Mutating a minibinder against D-sedoheptulose 7-phosphate isomerase

The starting design was an 89-residue minibinder that rested its third and fourth helices against D-sedoheptulose 7-phosphate isomerase from Comamonadaceae. All structures and binding effects described here were computed and should not be taken as experimental findings.

Target sequence: MPEHLIQKHFVEAADLLYPASEQLPKGVAAAAEALVAALTSGGKVLIAGVGSTALLARHLAGLLVGGFERERPELAAVALSEDPSFTVAATTANAAGTERLARQVRALGLAPDVLVILAMSGNEPMLLRALEVAHERELSVVAITGQGGGALARGLRETDVWLGVPHERSARVFEAQTLLLHALCDELDLQLLGEPENP

Starting binder: GELTVDDLLAAVDEYAAEYDDPEEVVEAVVDEFRDELRAREARNLARAFLRQVVRERRRGASRAASRRILRNLVRHLRANAEIERRRNR

Here is the predicted structure of the unmutated complex.
């Protein structure tokens, strides 16, 4: 087979997703349970990401508010923003980018809310600070990461949920996380609405 | 046929005293209100919220917590009923 860069992307993704289909479903079900528990209790889903995973945070918020594939009423969700406008000028001089998400968690987070964190390495300072504040506010946490999950995964409590995509390449992790978000929405819709009549 | 928070709470109290199994409590409440929960999705929404009520009661949560969950259920049932009416138009 010729060494074609384009074909290699597809093969690499398949090599990740086949084993992941055996490894991750239990964690996806646990994540859905955490979201359902928060939403039924009158809480909301706060979603945090940085860089490329900020795009996925917005995607998940849209799927929860607007629906995935099944029509249903809006679910309470918001994607937190890493925009500099969410910082106080004085604090940006000293602890600039690291506090942007944490401040939103502190301002908006109330038990029984859940914080979903989408990370690559799990060592991103802004996300680690958000985790710390979520625990201070007694929120449950669902962390979705790449390989190993770094300090983020190690900082989770026993009641939190960790989904680690077993791959180091961020492009593959992004693709797999996108699939995981769709599966999560399907499972959440199943738990809320039951099986569809016309699958 | 408006389902109320007080009716749901009273039913939870009754069946939680009768059954040890949380799922039996949930199903008994859903069955009692089968006329108000005719749509399949409405019954499943009720199950999801009632499971949370029973879980929180077993953890020792207050009746105020149960009322909050059930108030949220009634709101969701109302919104879902509007969706059902649009589908059937």
């Amino acid at each position: 087979m010729p060494e074609h860069l384009i074909q290699k992307h597809f093969v690499e993704a398949a090599d990740l997703l086949y084993p992941a289909s055996e490894q991750l479903p239990k964690g996806v079900a646990a994540a859905a349970e955490a979201l359902v528990a928060a939403l039924t209790s009158g809480g909301k889903v706060l979603i945090a990401g940085v860089g490329s995973t900020a795009l996925l945070a917005r995607h998940l918020a849209g799927l929860l508010v607007g629906g995935f594939e099944r029509e249903r009423p809006e679910l309470a969700a918001v994607a937190l923003s890493e925009d500099p406008s969410f910082t106080v000028a004085a604090t940006t001089a000293n602890a600039a980018g690291t506090e942007r998400l944490a401040r939103q968690v502190r301002a908006l987070g109330l038990a029984p809310d859940v914080l979903v964190i989408l990370a690559m390495s799990g060592n991103e300072p802004m996300l680690l600070r958000a985790l710390e504040v979520a625990h201070e506010r007694e929120l449950s946490v669902v962390a979705i990461t790449g390989q190993g999950g770094g300090a983020l995964a190690r900082g989770l409590r026993e009641t939190d949920v960790w989904l680690g995509v077993p791959h180091e390449r961020s492009a593959r992790v992004f693709e797999a996380q996108t699939l995981l978000l769709h599966a999560l929405c399907d499972e959440l819709d199943l738990q809320l609405l039951g099986e569809p009549e016309n699958p | 046929g408006e389902l109320t928070v007080d009716d749901l709470l009273a039913a939870v109290d009754e069946y939680a005293a009768e059954y040890d199994d949380p799922e039996e409590v949930v199903e008994a409440v859903v069955d009692e209100f089968r006329d108000e929960l005719r749509a399949r999705e409405a019954r499943n929404l009720a199950r999801a919220f009632l499971r949370q009520v029973v879980r929180e009661r077993r953890r020792g949560a207050s009746r105020a917590a149960s009322r909050r969950i059930l108030r949220n259920l009634v709101r969701h049932l109302r919104a879902n009923a509007e969706i059902e009416r649009r589908r059937n138009r």

On the binder's third helix, Arg40, Asn44, Leu45 and Ala48 lay along the target's Leu192 to Glu197 stretch, and Glu41 formed a salt bridge with target Arg70. Binder Phe49, Gln52, Arg68 and Asn72 met the region around target Thr40. On the fourth helix, Ala79 and Ile83 covered target Pro73, while Arg86 and Arg87 paired with target Glu71. Each trial mutated the best design so far, called the baseline.

Trial 1 put valine in place of the binder's Glu41, arginine in place of Gln52, tyrosine in place of Arg68 and leucine in place of Arg86. It ranked far worse. The variant could not be placed reliably on the target. Losing the charged partners of target Arg70 and Glu71 was a plausible cause, though no mutation could be singled out.

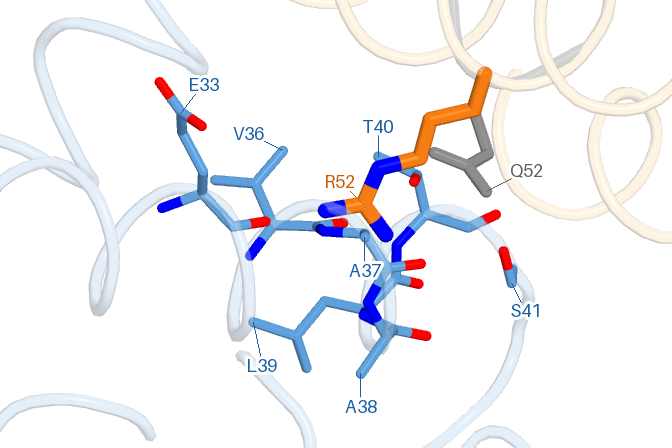
Arginine in place of Gln52 near target Ala37, Thr40 and Ser41, overlaid on the earlier pose, with the old side chain gray, the new one orange and target residues blue. Dashes in these pictures mark polar contacts in a single prediction; the discussion ignores those that don't recur across predictions.

Trial 2 used leucine in place of Asn44 and tyrosine in place of Ala48, and predicted affinity decreased sharply. The binder sat differently: Leu44 only grazed target Gly42, lacking asparagine's hydrogen bond to the Leu193 backbone, and Tyr48 reached target Pro73 and Leu75 as well as Leu192. The ring may not have fitted the original arrangement.

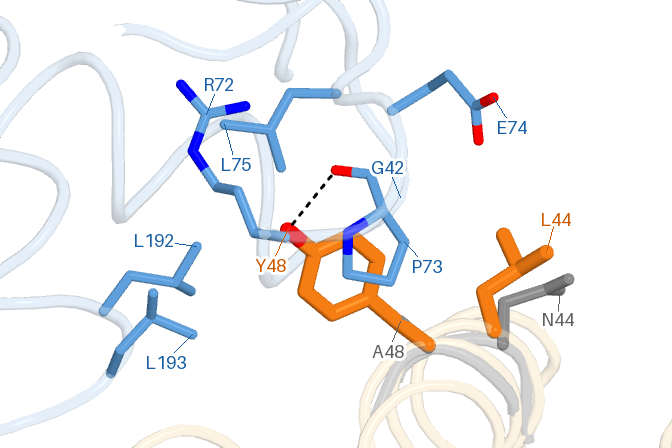
Leu44 and Tyr48 near target Gly42, Pro73, Leu75 and Leu192, with the old binder overlaid on the new pose.

Trial 3, histidine in place of Asn80, was predicted to boost binding and became the baseline. Asparagine had brushed target Pro73, and histidine brushed both Pro73 and Leu193. Binder Asn44 also moved its hydrogen bonding from the target's Leu193 backbone to those of Gln191 and Leu192. The larger ring may have seated the binder better, but such light contacts explained little.

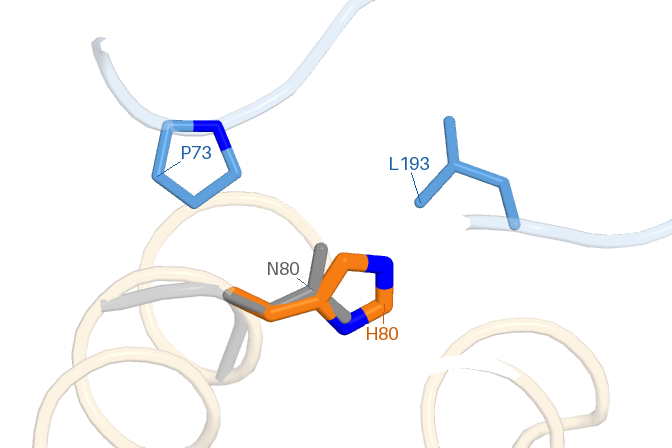
Histidine in place of Asn80 beside target Pro73 and Leu193.

Trial 4 introduced proline in place of Gln52 and ranked worse. Proline still touched target Thr40 but gave up the contact with Ala37 and the hydrogen bond to Ser41. Binder Asn44 lost its new hydrogen bonds too. Those losses, or the strain proline puts on a helix, could have accounted for the cost.

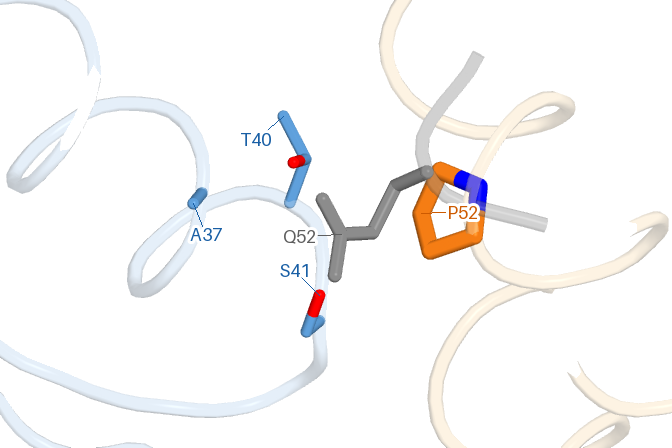
Proline in place of Gln52 near target Ala37, Thr40 and Ser41.

With methionine in place of Leu45 in trial 5, predicted affinity was essentially unchanged, and the baseline stayed. Methionine stopped packing against target Leu192 but kept the main-chain hydrogen bond to it and the contact with Leu193. Either hydrophobic side chain appeared adequate.

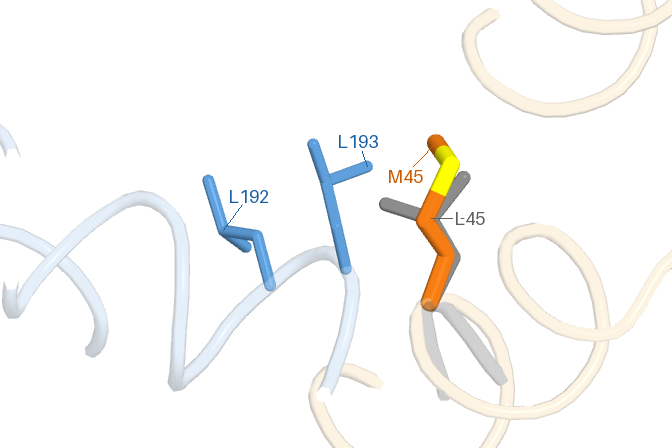
Methionine in place of Leu45 against target Leu192 and Leu193.

Trial 6 combined methionine in place of Leu45, proline in place of Gln52, alanine in place of Ile69 and leucine in place of His76. It ranked better, and all four were carried forward. Leu76 packed against target Pro73 and Leu75, which histidine had only skimmed, and Ala69 settled against Ser41. Binder Phe49 gained target Leu39, while Asn72 lost its hydrogen bonds. Since Met45 alone had been neutral and Pro52 alone harmful, the gain probably involved Leu76, which suited that nonpolar patch, or Ala69, but neither was isolated.

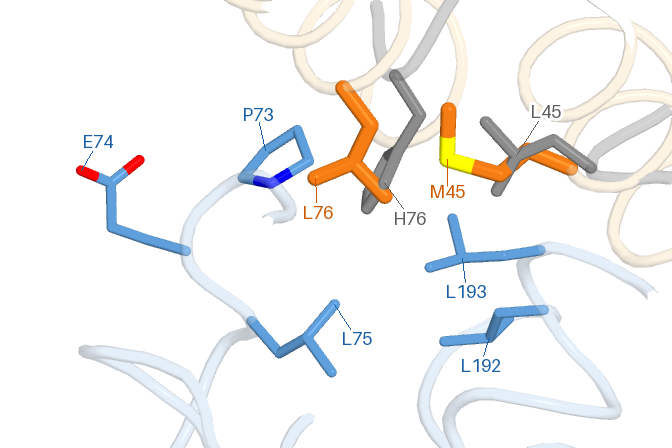
Met45 and Leu76 with target Pro73, Leu75, Leu192 and Leu193.

In trial 7, threonine in place of Glu41 was predicted to diminish binding greatly. Threonine kept the contact with target Leu193 but, being short and uncharged, could not form the salt bridge to Arg70. This single mutation strongly suggested that the charge pair mattered.

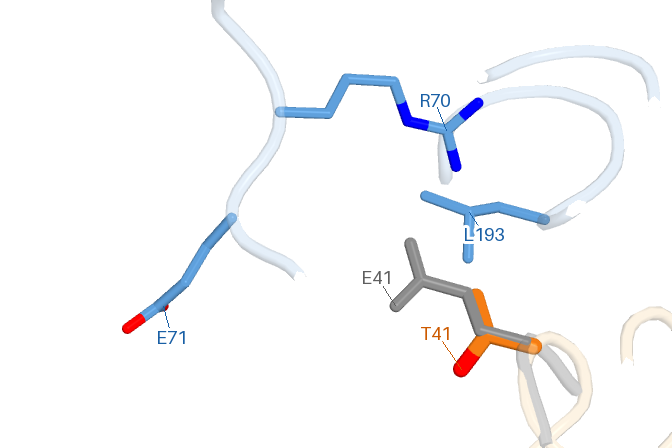
Threonine in place of Glu41 near target Arg70, Glu71 and Leu193.

Trial 8, valine in place of Ile83, ranked far worse. Isoleucine had spanned target Glu71, Arg72 and Pro73, whereas valine, one carbon smaller, reached only Glu71. Binder Arg87 also lost its hold on Glu71, and a new salt bridge from binder Arg75 to target Glu74 did not compensate. The loop seemed to need the longer side chain.

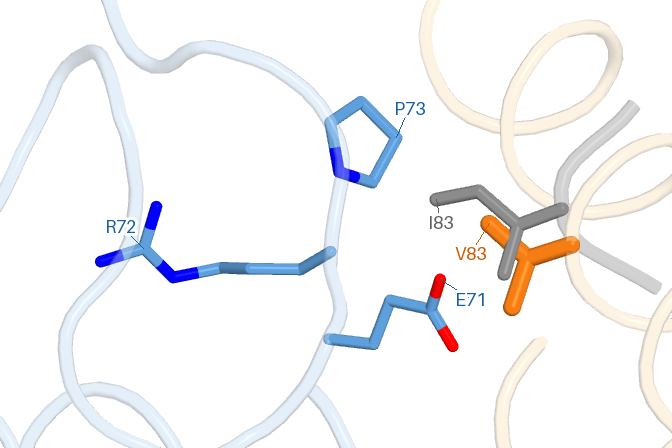
Valine in place of Ile83 beside target Glu71, Arg72 and Pro73.

Trial 9 tried tyrosine in place of Asn44 and leucine in place of Met45. It ranked about level with the baseline and was not kept. Tyrosine lay against target Leu193 and Gly194 as asparagine had, and leucine regained packing against Leu192. Position 44 apparently had room for a ring.

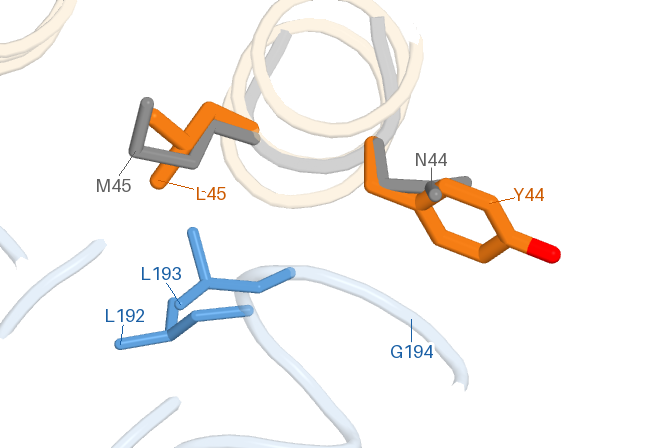
Tyr44 and Leu45 along target Leu192, Leu193 and Gly194.

Trial 10 restored isoleucine in place of Ala69 and asparagine in place of His80, and predicted affinity decreased. Both positions kept their target partners, Ser41 and Pro73 respectively, but binder Leu76 lost target Leu75 and Arg86 lost its salt bridge to Glu71. The result agreed with histidine's earlier benefit, although the two reversions could not be separated.

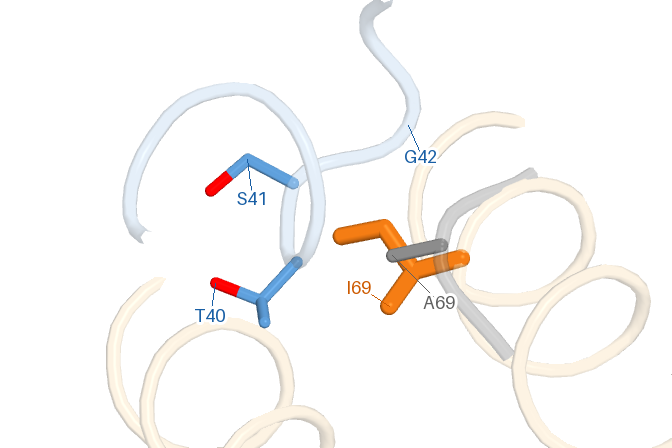
Isoleucine in place of Ala69 near target Thr40, Ser41 and Gly42.

Tyrosine in place of Ala48, alone in trial 11, ranked far worse. Alanine had sat lightly beside target Thr40, Gln191 and Leu192. Tyrosine pressed against Val36 and Gln191, and binder Pro52 came away from Thr40. Despite its added packing, the ring probably crowded a space suited to a small residue.

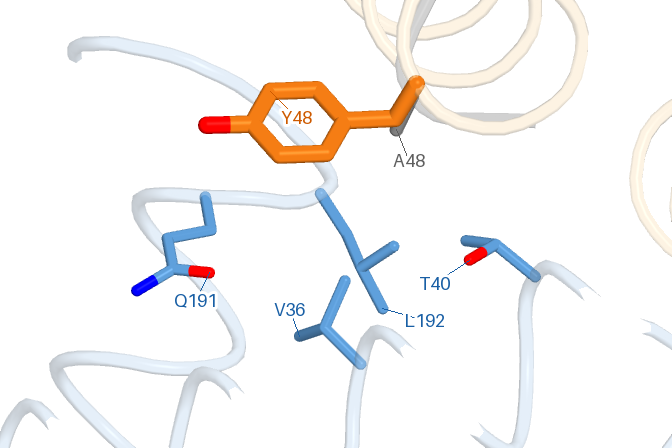
Tyrosine in place of Ala48 among target Val36, Thr40, Gln191 and Leu192.

Trial 12 put histidine in place of Arg40, proline in place of Ala48, valine in place of Ile83 and tryptophan in place of Arg86. Predicted affinity decreased steeply, and no dependable binding arrangement emerged. Val83 had already been costly alone. The other mutations may have disturbed the third helix and removed bonds to target Glu195 and Glu71.

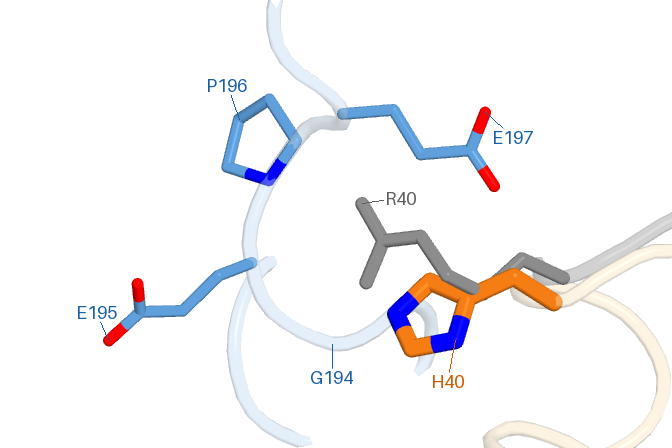
Histidine in place of Arg40 near target Gly194 to Glu197.

Trial 13 brought tyrosine in place of Glu41, serine in place of Asn72, lysine in place of His80 and leucine in place of Ile83. The set was predicted to diminish binding. Leu83 preserved isoleucine's contacts, Lys80 added a hydrogen bond to the target's Glu71 backbone, and Ser72 stayed peripheral. Tyr41, however, lost the salt bridge to target Arg70, making it the likeliest suspect.

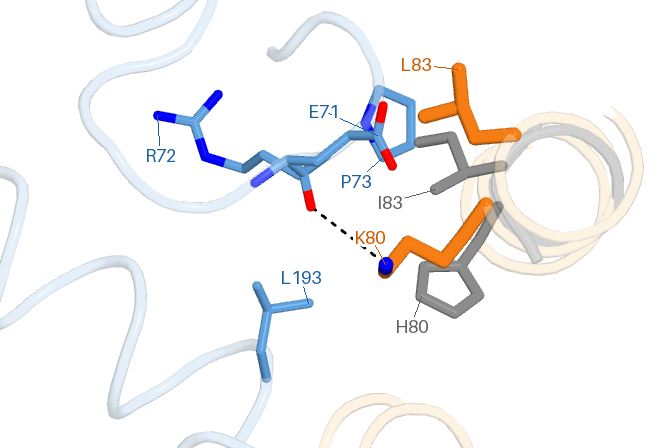
Lys80 and Leu83 near target Glu71, Arg72, Pro73 and Leu193.

Trial 14 had lysine in place of Glu41, valine in place of Met45, phenylalanine in place of Pro52 and glycine in place of Arg87. It ranked far worse, and its position on the target was uncertain. Lysine would be expected to repel target Arg70, and glycine could not pair with Glu71, but the individual costs were unknown.

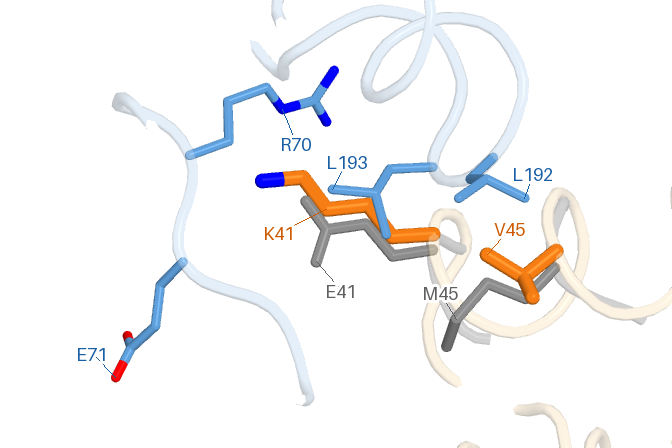
Lys41 and Val45 near target Arg70, Glu71, Leu192 and Leu193, overlaid on the earlier pose.

Trial 15 used alanine in place of Asn72 and glycine in place of Ala79. Predicted affinity increased, and both joined the baseline. Ala72 remained in faint contact with target Leu39 and Gly42, while Gly79 touched Pro73 less than alanine had. Smaller residues may have eased the fit, but the contacts offered no clear explanation.

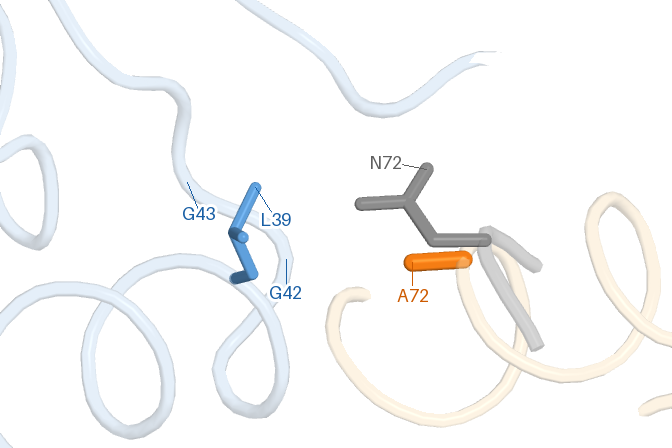
Alanine in place of Asn72 near target Leu39, Gly42 and Gly43.

Trial 16, with alanine in place of Arg40, leucine in place of both Met45 and Phe49, and phenylalanine in place of Leu76, ranked far worse. Ala40 lost the hydrogen bond to the target's Glu195 backbone, Leu49 no longer reached Leu39, and Phe76 kept Leu75 but lost Pro73. Leucine had been tolerated at position 45, so the other three were the more probable causes.

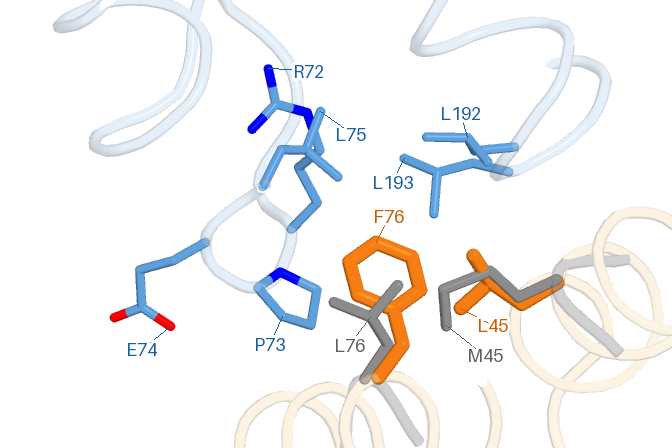
Leu45 and Phe76 with target Pro73, Leu75, Leu192 and Leu193.

Trial 17 put histidine in place of both Asn44 and Arg87, and tyrosine in place of both Arg68 and Arg86. This was predicted to diminish binding severely. His44 kept a hydrogen bond to target Gln191, and Tyr68 added one to Gly42. Tyr86 made no lasting contact, however, and His87 offered Glu71 a hydrogen bond instead of a salt bridge. Losing the positive charges around Glu71 was a reasonable, though unisolated, explanation.

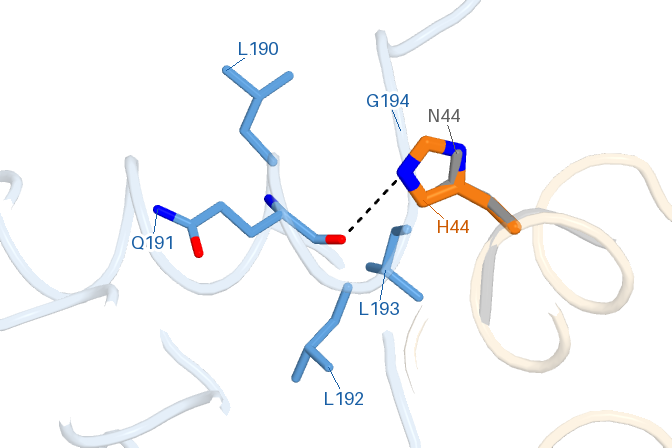
Histidine in place of Asn44 along target Leu190 to Gly194.

The best design overall came from trial 15. It carried Met45, Pro52, Ala69, Ala72, Leu76, Gly79 and His80, ranked far better than the start, and had a confidently predicted interface.

Final binder: GELTVDDLLAAVDEYAAEYDDPEEVVEAVVDEFRDELRAREARNMARAFLRPVVRERRRGASRAASRRALRALVRLLRGHAEIERRRNR

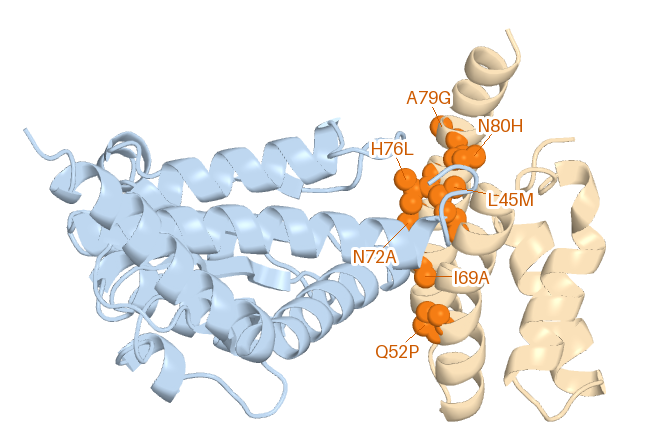
The final complex, with the target pale blue, the binder pale orange and side chains that differ from the start shown as orange spheres.

The predictions favored a binder that matched the charges on the target's Arg70 to Leu75 loop and covered its nonpolar surface. The clearest requirements were glutamate at binder position 41 for target Arg70, a hydrophobic side chain as long as isoleucine at 83, and a small residue at 48. Histidine at 80 also helped. Arg86 and Arg87 facing target Glu71, Arg40 at the Glu195 backbone, Phe49 against Leu39 and Thr40, and Leu76 over Pro73 and Leu75 all looked worth keeping, as did small residues at 69, 72 and 79, though that evidence came from combined mutations.

Along target Leu192 to Gly194, the predictions accepted leucine or methionine at binder position 45 and asparagine or tyrosine at 44. They argued against removing the charge at 41, shortening Ile83, putting a bulky ring at 48, or introducing proline at 52 on its own.